# Nanobody substitutions against ribonuclease P protein component 4

Target, ribonuclease P protein component 4 from the TACK group of archaea: MKGKSEIRDLARQRIRWLFKLAYDETRKGNYGRARRYAELIIRVAEKGKIRVPRSIKRSICKNCRVILIPGLTARVRIRSEGSKGSHVIVTCTLCGWMKRYYIKAGIYEKKGEGVNKGSKA

Starting nanobody, numbered sequentially along the chain: QVQLVESGGGLVQAGGSLRLSCAASGYIFYYDLLGWYRQAPGKERELVAGIIIFFGFRYYADSVKGRFTISRDNAKNTVYLQMNSLKPEDTAVYYCAAFIFSDDRLNYWGQGTQVTVSS

The predicted pose of the binder on its target:
């Protein structure tokens, strides 16, 4: 039986190559082919018992599986929520799927945040 | 754990340029946003420029578009903010930040570096 580390490394290599193929096909406008490669990424991760890297996972539309490329297949905006911070809005221009990612902007002294970055300065 | 150290601030005349650097002591590829915030006296801290890691997307506040450029050098683990055509309104403390969107316990700020633009 191959070592679990070797199996996971092979799966990660395949995911990177599949993502490159999906990205290249998306740039060419071959969205059907790009979607097939994105679906293969998911299956390779499942078989290899690994998670898809976060950067790759967030670049795949959850609804239509196209690769999200800002300015081509995705619109990315940052929207202020006033003093509470901001959020990133990603919209798939092909199917309308949308995801919000929240950015908490403040340096907290207010709630005893466990990790107070900058305080070491 | 990550420490962020800014450098490159200072006093500059309007129309001038400065380049801010942010050296990170730890591995920053897990972060969702690498960015620069600024805070002028009496104002709230605002996001000036950022890199959304998973897209390579670069965000700029409207007030700095065309004048400021964010970049990074992964080999040196450093984020840069090139600031051109500086205006007195750009005067602020500038902070480097590395954030994970869903867990603010892992959000890191630098100490800040003062940028002062004289008219």
């Amino acid at each position: 039986m191959k070592g679990k580390s070797e199996i996971r490394d092979l799966a990660r290599q395949r995911i990177r190559w599949l993502f490159k193929l999906a990205y290249d096909e998306t740039r060419k406008g071959n969205y059907g082919r790009a979607r097939r490669y994105a679906e293969l990424i998911i299956r390779v991760a499942e078989k290899g018992k690994i998670r898809v890297p976060r950067s790759i996972k967030r670049s795949i539309c959850k609804n239509c599986r196209v690769i999200l490329i800002p300015g081509l297949t995705a619109r990315v905006r940052i929207r202020s929520e006033g003093s509470k911070g901001s959020h990133v809005i990603v919209t798939c221009t092909l199917c309308g799927w949308m995801k919000r990612y929240y950015i908490k902007a403040g340096i907290y002294e207010k709630k005893g945040e466990g990790v107070n970055k900058g305080s070491k300065a | 754990q990550v420490q962020l150290v800014e450098s490159g601030g200072g006093l500059v005349q309007a129309g001038g340029s400065l380049r801010l650097s942010c050296a990170a002591s730890g591995y920053i590829f897990y972060y969702d946003l690498l960015g620069w915030y600024r805070q002028a006296p009496g104002k709230e801290r605002e996001l000036v420029a950022g890199i959304i890691i998973f897209f390579g997307f670069r965000y700029y506040a409207d007030s700095v578009k065309g004048r400021f450029t964010i970049s990074r050098d992964n080999a040196k683990n450093t984020v840069y903010l090139q600031m051109n055509s500086l205006k007195p309104e750009d005067t602020a403390v500038y902070y480097c930040a590395a954030f994970i969107f869903s867990d603010d316990r892992l959000n890191y700020w630098g100490q800040g570096t003062q940028v002062t633009v004289s008219s």

Every structure, contact and change in binding described here is computed, not measured.

## Trial 1: G56D

The substitution G56D falls in CDR2 of the binder. Gly56 has no lasting contact with the target, and having no side chain, it offers the target nothing but backbone.

The binder is changed by G56D, and what follows for binding is a large predicted enhancement. The substitution is carried forward as the new running best.

Asp56 makes no lasting contact either, although the binder settles into a somewhat different pose. The contacts therefore do not explain the gain. One possible reason is charge: this face of the target is rich in arginine and lysine, and a negative side chain nearby may help at a distance.

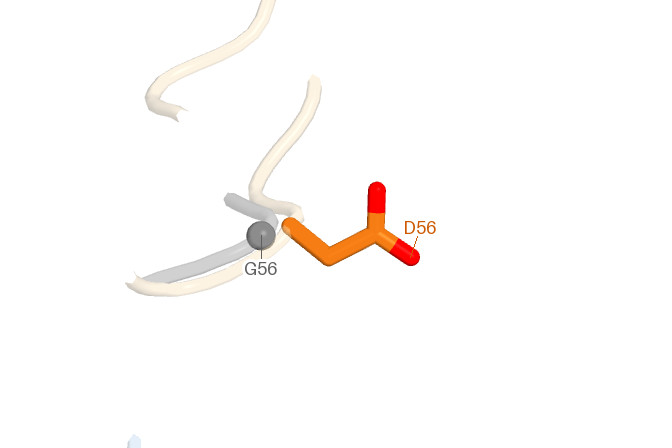
Close-up of G56D, with the old side chain in gray, the new one in orange and target residues in blue, though none lies close enough to be drawn here. Each close-up shows one of several predicted models, with close polar atoms joined by dashes; the text counts only contacts that most of the models share.

## Trial 2: S102D

S102D is in CDR3, beside Phe101, which lies against target Val88, Tyr101 and Ile103. Ser102 itself has no lasting contact with the target.

Under S102D, the affinity of this binder is predicted to move upward by a plain margin. Asp102 joins Asp56 in the running best.

Asp102 now pairs with target Tyr102 through a hydrogen bond between the two backbones, and its side chain makes another to the backbone of the same residue. The pose shifts as well. Aspartate's charged, strongly hydrogen-bonding side chain probably suits this exposed stretch of target backbone better than serine's small hydroxyl.

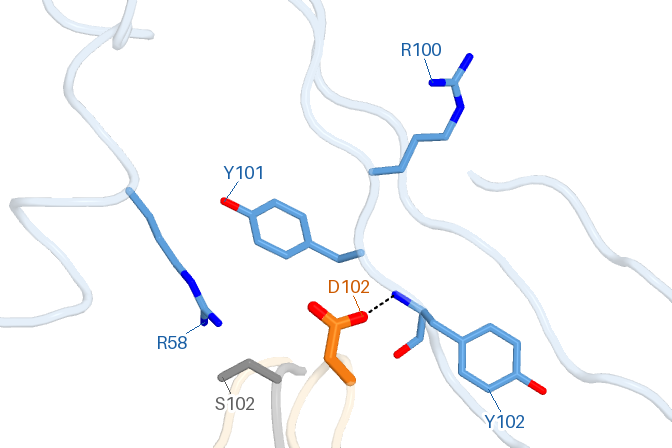
Close-up of S102D, with target residues Arg58, Arg100, Tyr101 and Tyr102.

## Trial 3: I100V and F101Y

Two neighbors in CDR3 change together. Ile100 has only slight contact with target Arg54 and Tyr102, while Phe101 sits firmly against target Val88, Tyr101 and Ile103.

The sequence containing I100V and F101Y is predicted to bind the target far more loosely. Neither substitution is kept.

The model finds no dependable placement for this variant, so there are no new contacts to read. I100V only trims a nonpolar side chain, whereas F101Y puts a polar hydroxyl into a largely nonpolar contact. The second looks the likelier problem, but this trial cannot separate them.

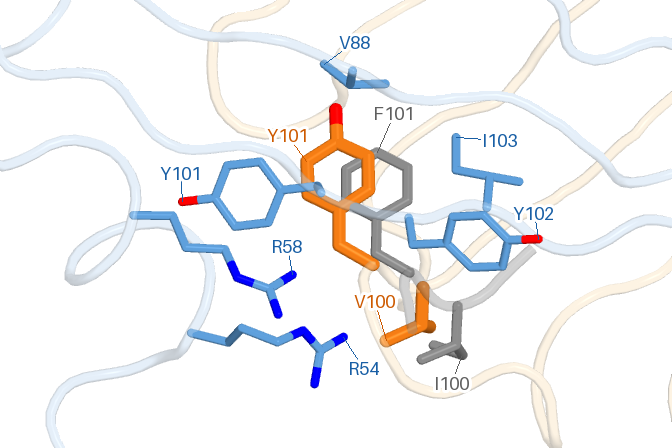
Close-up of I100V and F101Y, with target residues Arg54, Arg58, Val88, Tyr101, Tyr102 and Ile103.

## Trial 4: F57Y

F57Y returns to CDR2. Phe57 rests its ring on target Pro70 and Val76.

On the matter of F57Y, binding is predicted to be about unaffected. The running best keeps Phe57.

Tyr57 covers the same two target residues, while the binder's Ile52 loses its contact with target Val88. Tyrosine keeps the aromatic ring, which is probably what matters most here, and the added hydroxyl seems to bring neither help nor harm.

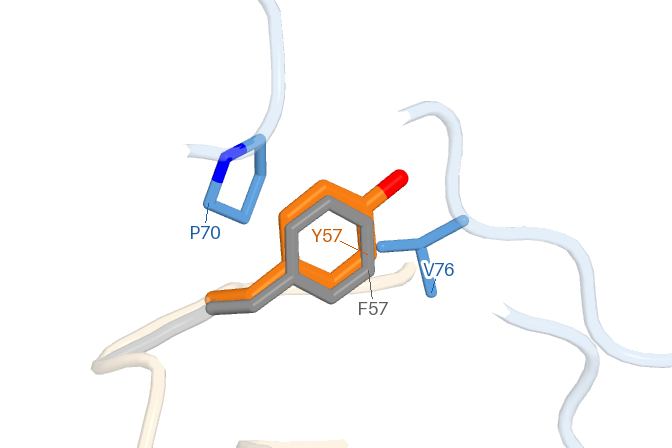
Close-up of F57Y, with target residues Pro70 and Val76.

## Trial 5: D104P

D104P is in CDR3. Asp104 lies against target Lys104 and forms a salt bridge with it, negative charge to positive.

The effect of D104P on binding, judged against the running best, is a plain predicted reduction. Asp104 stays.

Pro104 still touches target Lys104 and adds a contact with Ile107, but the salt bridge is gone and the pose shifts. Proline also stiffens the backbone, so the loop may no longer settle as well as before.

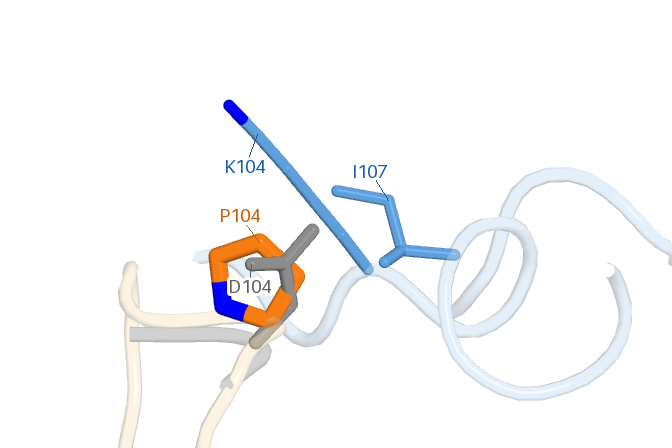
Close-up of D104P, with target residues Lys104 and Ile107.

## Trial 6: I100L and D104N

This trial pairs two CDR3 substitutions. Ile100 lightly touches target Arg54 and Tyr102, and Asp104 holds its salt bridge with target Lys104.

Taken together, I100L and D104N are predicted to be roughly neutral for binding. Neither is carried forward.

Leu100 keeps the same light contacts. Asn104 has no charge, so the salt bridge disappears and only a faint contact with target Lys104 remains, in a shifted pose. The salt bridge may therefore be worth little by itself, unless I100L offsets its loss. Set beside D104P, the result suggests that proline's rigidity matters more than the missing charge.

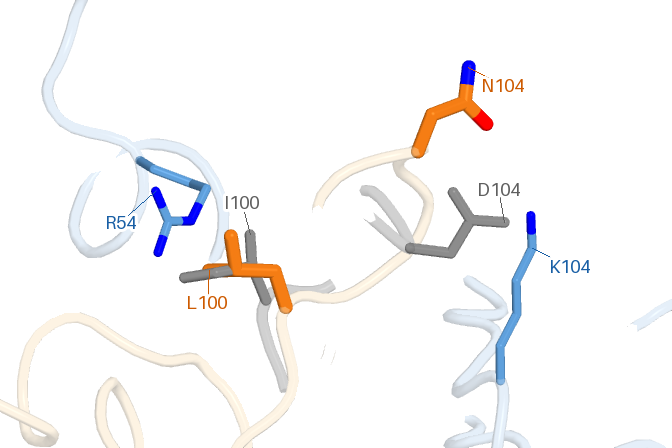
Close-up of I100L and D104N, with target residues Arg54 and Lys104 and the old binder laid onto the new pose.

## Trial 7: D102I

D102I acts on the aspartate introduced in trial 2. Asp102 bonds to target Tyr102 twice, backbone to backbone and from its side chain to the target's backbone.

The binder is changed by D102I, and what follows for binding is a large predicted impairment. Asp102 remains in the running best.

No trustworthy pose emerges, so the new contacts are unknown. Isoleucine's side chain is nonpolar and cannot form hydrogen bonds, which probably makes it a poor stand-in at this spot.

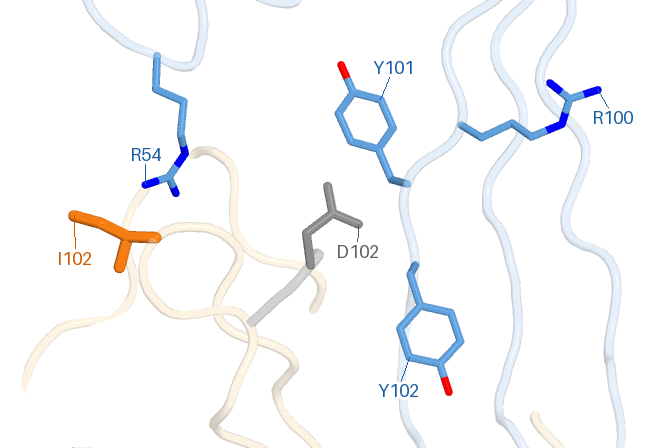
Close-up of D102I, with target residues Arg54, Arg100, Tyr101 and Tyr102 and the variant laid onto the earlier design's pose.

## Trial 8: F55L and R105E

One substitution is in CDR2 and the other in CDR3. Phe55 sits among target Leu68, Pro70, Val76 and Val90, a nonpolar patch. Arg105 has no lasting contact with the target.

Under F55L and R105E, the affinity of this binder is predicted to move upward by a plain margin. Both substitutions enter the running best.

Leu55 keeps Leu68, Pro70 and Val90 but gives up Val76. Glu105 still touches nothing steadily, and Ile100 now rests on target Arg54 in a shifted pose. Leucine stays nonpolar in a nonpolar patch, and glutamate removes a positive charge facing a basic target. Either could help, and the trial does not say which does.

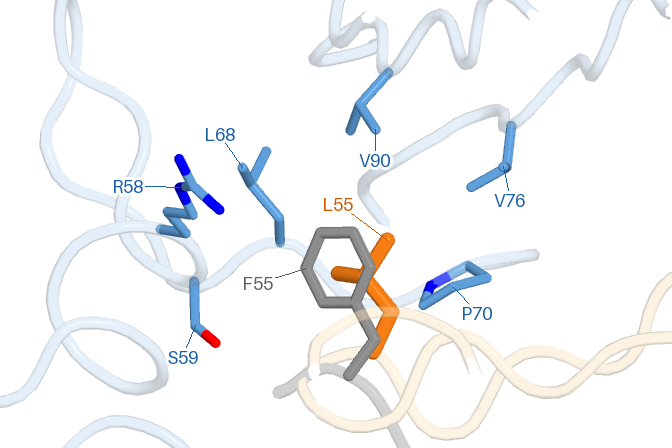
Close-up of F55L and R105E, with target residues Arg58, Ser59, Leu68, Pro70, Val76 and Val90.

## Trial 9: F57Y on the newer background

F57Y is tried again, now alongside Leu55 and Glu105. Phe57 still lies on target Pro70 and Val76.

The sequence containing F57Y is predicted to bind the target with about unchanged tightness. Phe57 is retained.

Tyr57 again holds both target residues. Elsewhere, the binder's Arg45 and Trp109 lose their contacts with target Ile107, at no evident cost. As before, the shared aromatic ring is the simplest explanation.

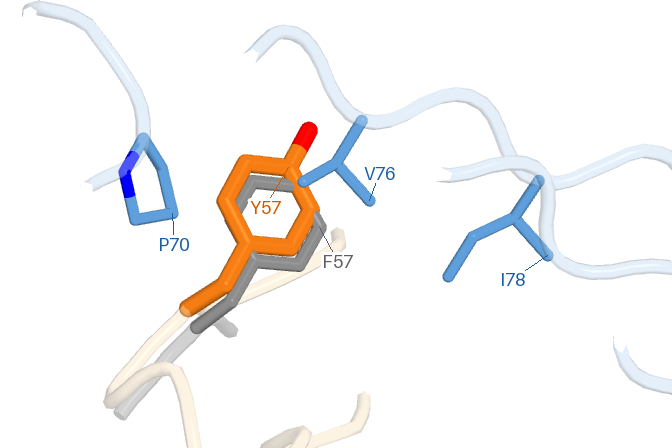
Close-up of F57Y on the newer background, with target residues Pro70, Val76 and Ile78.

## Trial 10: F54G and L55S

Two adjacent CDR2 residues change. Phe54 lies against target Ser55, Arg58 and Tyr101, and its backbone hydrogen-bonds to Ser59. Leu55 fills the patch formed by target Leu68, Pro70 and Val90.

On the matter of F54G and L55S, binding is predicted to suffer badly. The running best is unchanged.

The variant has no reliable modelled pose. Glycine and serine take away two large nonpolar side chains at once, which probably leaves too little to hold this edge of the interface. The share owed to each is not resolved here.

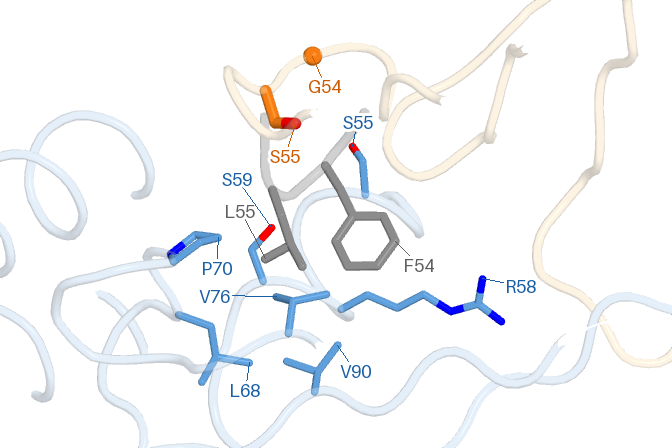
Close-up of F54G and L55S, with target residues Ser55, Arg58, Ser59, Leu68, Pro70, Val76 and Val90 and the variant laid onto the earlier design's pose.

## Trial 11: F57L

F57L replaces the ring of Phe57, which covers target Pro70 and Val76, with a branched nonpolar chain.

The effect of F57L on binding, judged against the running best, is a large predicted reduction. Phe57 stays.

Leu57 reaches target Val76 but not Pro70. In the shifted pose, Leu55 trades target Val90 for Val76, Trp109 trades Ile107 for Gly106, and Tyr37 gains a side-chain hydrogen bond to the backbone of Lys104. Leucine is nonpolar but not aromatic, so the flat ring itself is probably what this position needs.

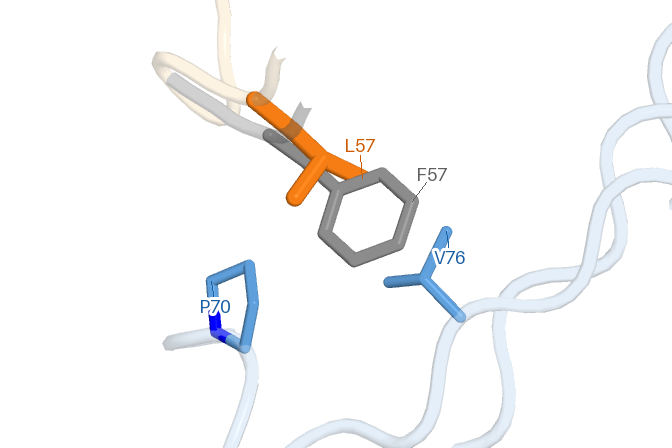
Close-up of F57L, with target residues Pro70 and Val76.

## Trial 12: F54Q

F54Q changes Phe54 alone. Its ring touches target Ser55, Arg58 and Tyr101, while its backbone bonds to Ser59.

F54Q is predicted to be strongly unfavorable for binding. It is not carried forward.

Gln54 keeps target Ser55 and the backbone hydrogen bond to Ser59, but loses Arg58 and Tyr101. Phe101 picks up a contact with Arg58, which evidently does not compensate. Since the backbone bond survives, the loss probably comes from swapping an aromatic ring for a polar chain.

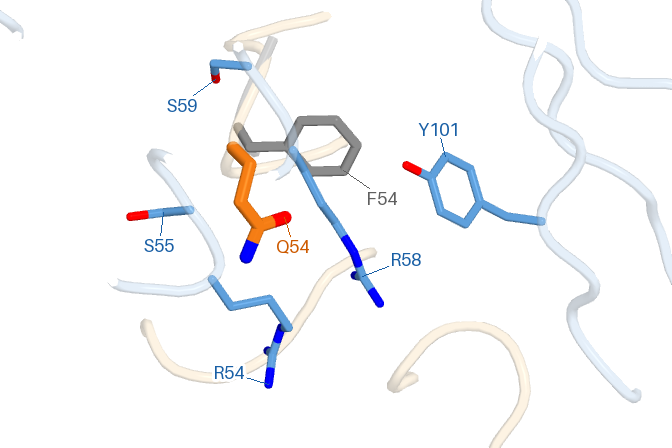
Close-up of F54Q, with target residues Arg54, Ser55, Arg58, Ser59 and Tyr101.

## Trial 13: F101Y

F101Y now stands without I100V. Phe101 lies against target Val88, Tyr101 and Ile103.

The binder is changed by F101Y, and what follows for binding is a large predicted impairment. Phe101 stays in the running best.

Tyr101 keeps target Tyr101 but exchanges Val88 and Ile103 for Arg58 and Lys99. Asp102 next door loses both hydrogen bonds to target Tyr102. The extra hydroxyl is probably unwelcome beside the nonpolar valine and isoleucine. This substitution is damaging without I100V, though what I100V contributes in trial 3 stays unknown.

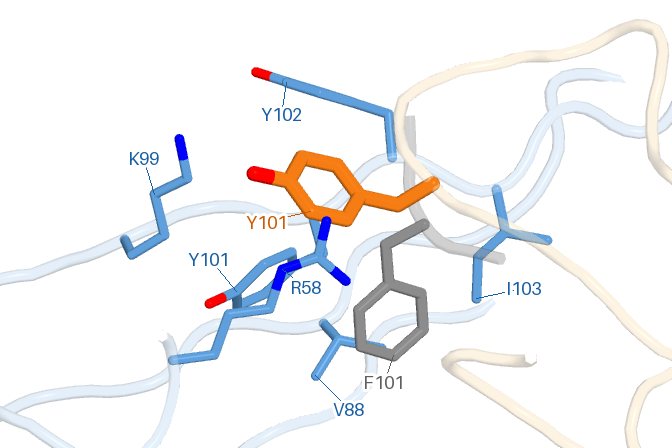
Close-up of F101Y, with target residues Arg58, Val88, Lys99, Tyr101, Tyr102 and Ile103.

## Trial 14: I53T and R58L

Both substitutions are in CDR2, at binder residues Ile53 and Arg58. Neither has a lasting contact with the target.

Under I53T and R58L, the affinity of this binder is not expected to move noticeably. Neither substitution is kept.

Thr53 and Leu58 also make no lasting contact. The pose shifts, and Ile100 and Trp109 lose their contacts with target Arg54 and Ile107. Positions this far from the target probably have little direct say in binding, though opposing effects could also cancel.

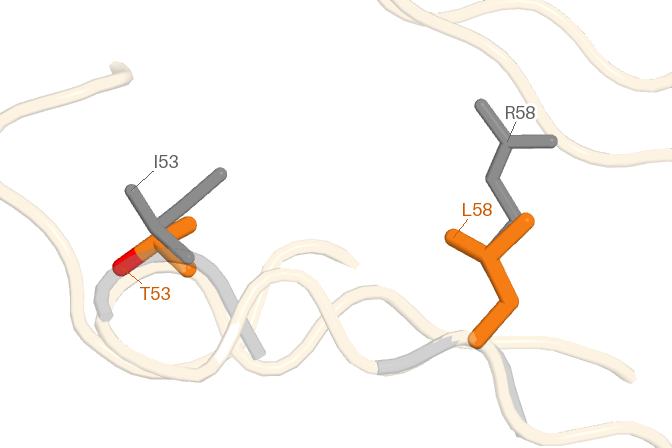
Close-up of I53T and R58L, with no target residue close enough to be drawn.

## Trial 15: L55I

L55I exchanges one nonpolar side chain for another of equal size. Leu55 touches target Leu68, Pro70 and Val90.

The sequence containing L55I is predicted to bind the target more loosely, by a plain margin. Leu55 is retained.

Ile55 keeps Leu68 and Pro70 but loses Val90. The pose shifts, and Arg45 and Trp109 both lose target Ile107. With size and polarity matched, the difference probably lies in shape, since isoleucine branches closer to the backbone.

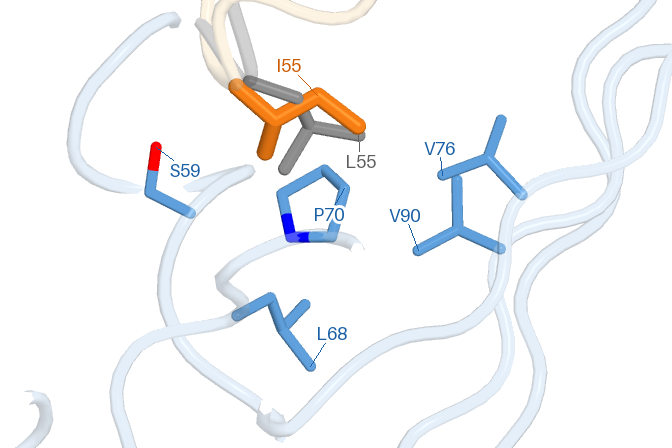
Close-up of L55I, with target residues Ser59, Leu68, Pro70, Val76 and Val90.

## Trial 16: Y59N

Y59N is at the far end of CDR2, where Tyr59 lies against target Ile78.

On the matter of Y59N, binding is predicted to suffer plainly. Tyr59 stays.

Asn59 still touches target Ile78, in a shifted pose. Asparagine is smaller and more polar than tyrosine, so it probably covers the isoleucine less well.

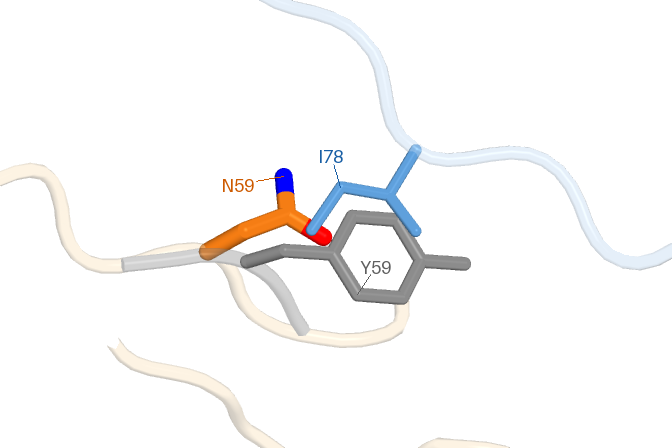
Close-up of Y59N, with target residue Ile78.

## Trial 17: F57M

F57M offers position 57 a long, flexible, nonpolar chain in place of the ring that covers target Pro70 and Val76.

The effect of F57M on binding, judged against the running best, is a large predicted reduction. Phe57 remains.

Met57 keeps target Val76 and loses Pro70. Leu55 again swaps Val90 for Val76, Tyr37 gains its side-chain bond to the backbone of Lys104, and Asp102 loses its backbone pairing with Tyr102. As with leucine, a nonpolar chain without a ring is probably not enough.

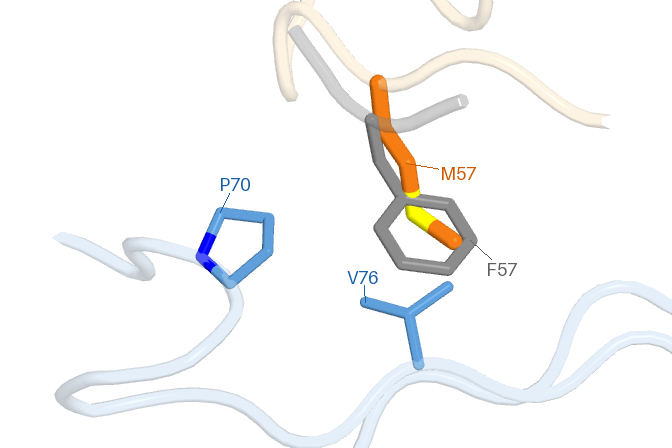
Close-up of F57M, with target residues Pro70 and Val76.

## Trial 18: F101N

F101N puts a small polar side chain where Phe101 meets target Val88, Tyr101 and Ile103.

F101N is predicted to be plainly unfavorable for binding. The running best keeps Phe101.

Asn101 gains a backbone hydrogen bond to target Arg58 and a side-chain one to the backbone of Arg100, and it touches Lys99 and Tyr101. Val88 and Ile103 are lost, as are both bonds from Asp102 to Tyr102 and Ile100's contact with Arg54. New contacts from Asp32, Tyr37 and Ile52 do not make up the difference. A polar side chain probably cannot replace the ring's nonpolar contact. The contacts do not explain why asparagine is predicted to cost less than tyrosine.

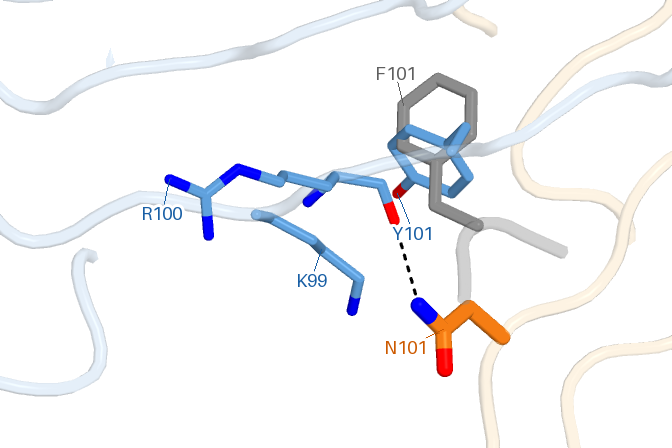
Close-up of F101N, with target residues Lys99, Arg100 and Tyr101 and the old binder laid onto the new pose.

## The overall best

The overall best is the design reached in trial 8, carrying G56D, S102D, F55L and R105E. It is predicted to bind far better than the start.

Best design: QVQLVESGGGLVQAGGSLRLSCAASGYIFYYDLLGWYRQAPGKERELVAGIIIFLDFRYYADSVKGRFTISRDNAKNTVYLQMNSLKPEDTAVYYCAAFIFDDDELNYWGQGTQVTVSS

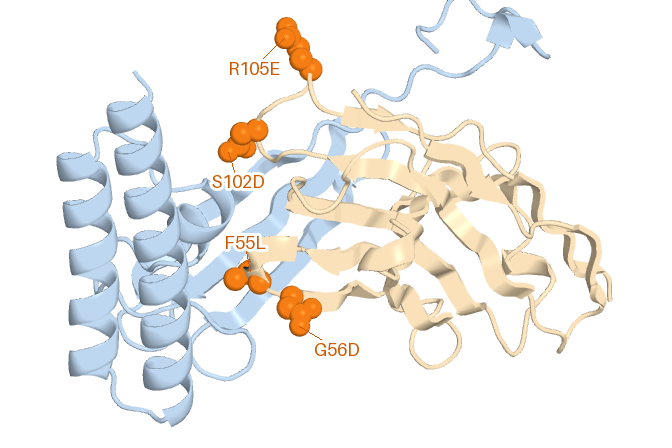
The whole final complex, with the target in pale blue, the binder in pale orange and the side chains that differ from the start as orange spheres.

## What this target wants from a binder

The predictions favor nonpolar and aromatic side chains across the target's strands, with acidic groups around them. In CDR2, position 54 favors phenylalanine over glutamine. Position 55 favors leucine over isoleucine; its advantage over phenylalanine is less certain, because F55L arrives with R105E. Position 57 wants an aromatic ring: phenylalanine and tyrosine do about equally well, while leucine and methionine are costly. Position 59 favors tyrosine over asparagine.

In CDR3, phenylalanine at 101 is preferred to tyrosine or asparagine, and aspartate at 102 to serine or isoleucine. At 104, proline is best avoided, whereas asparagine appears tolerable, at least beside I100L.

Acidic residues suit the basic surface. Asp32 forms salt bridges with target Arg54 and Arg58, though no trial tests it. Asp56 is predicted to help greatly without a lasting contact, and Glu105 may help too. Positions 53 and 58 of the binder appear tolerant when changed together. What the predictions most clearly advise against is removing the rings at 54 and 57 or placing a polar group at 101.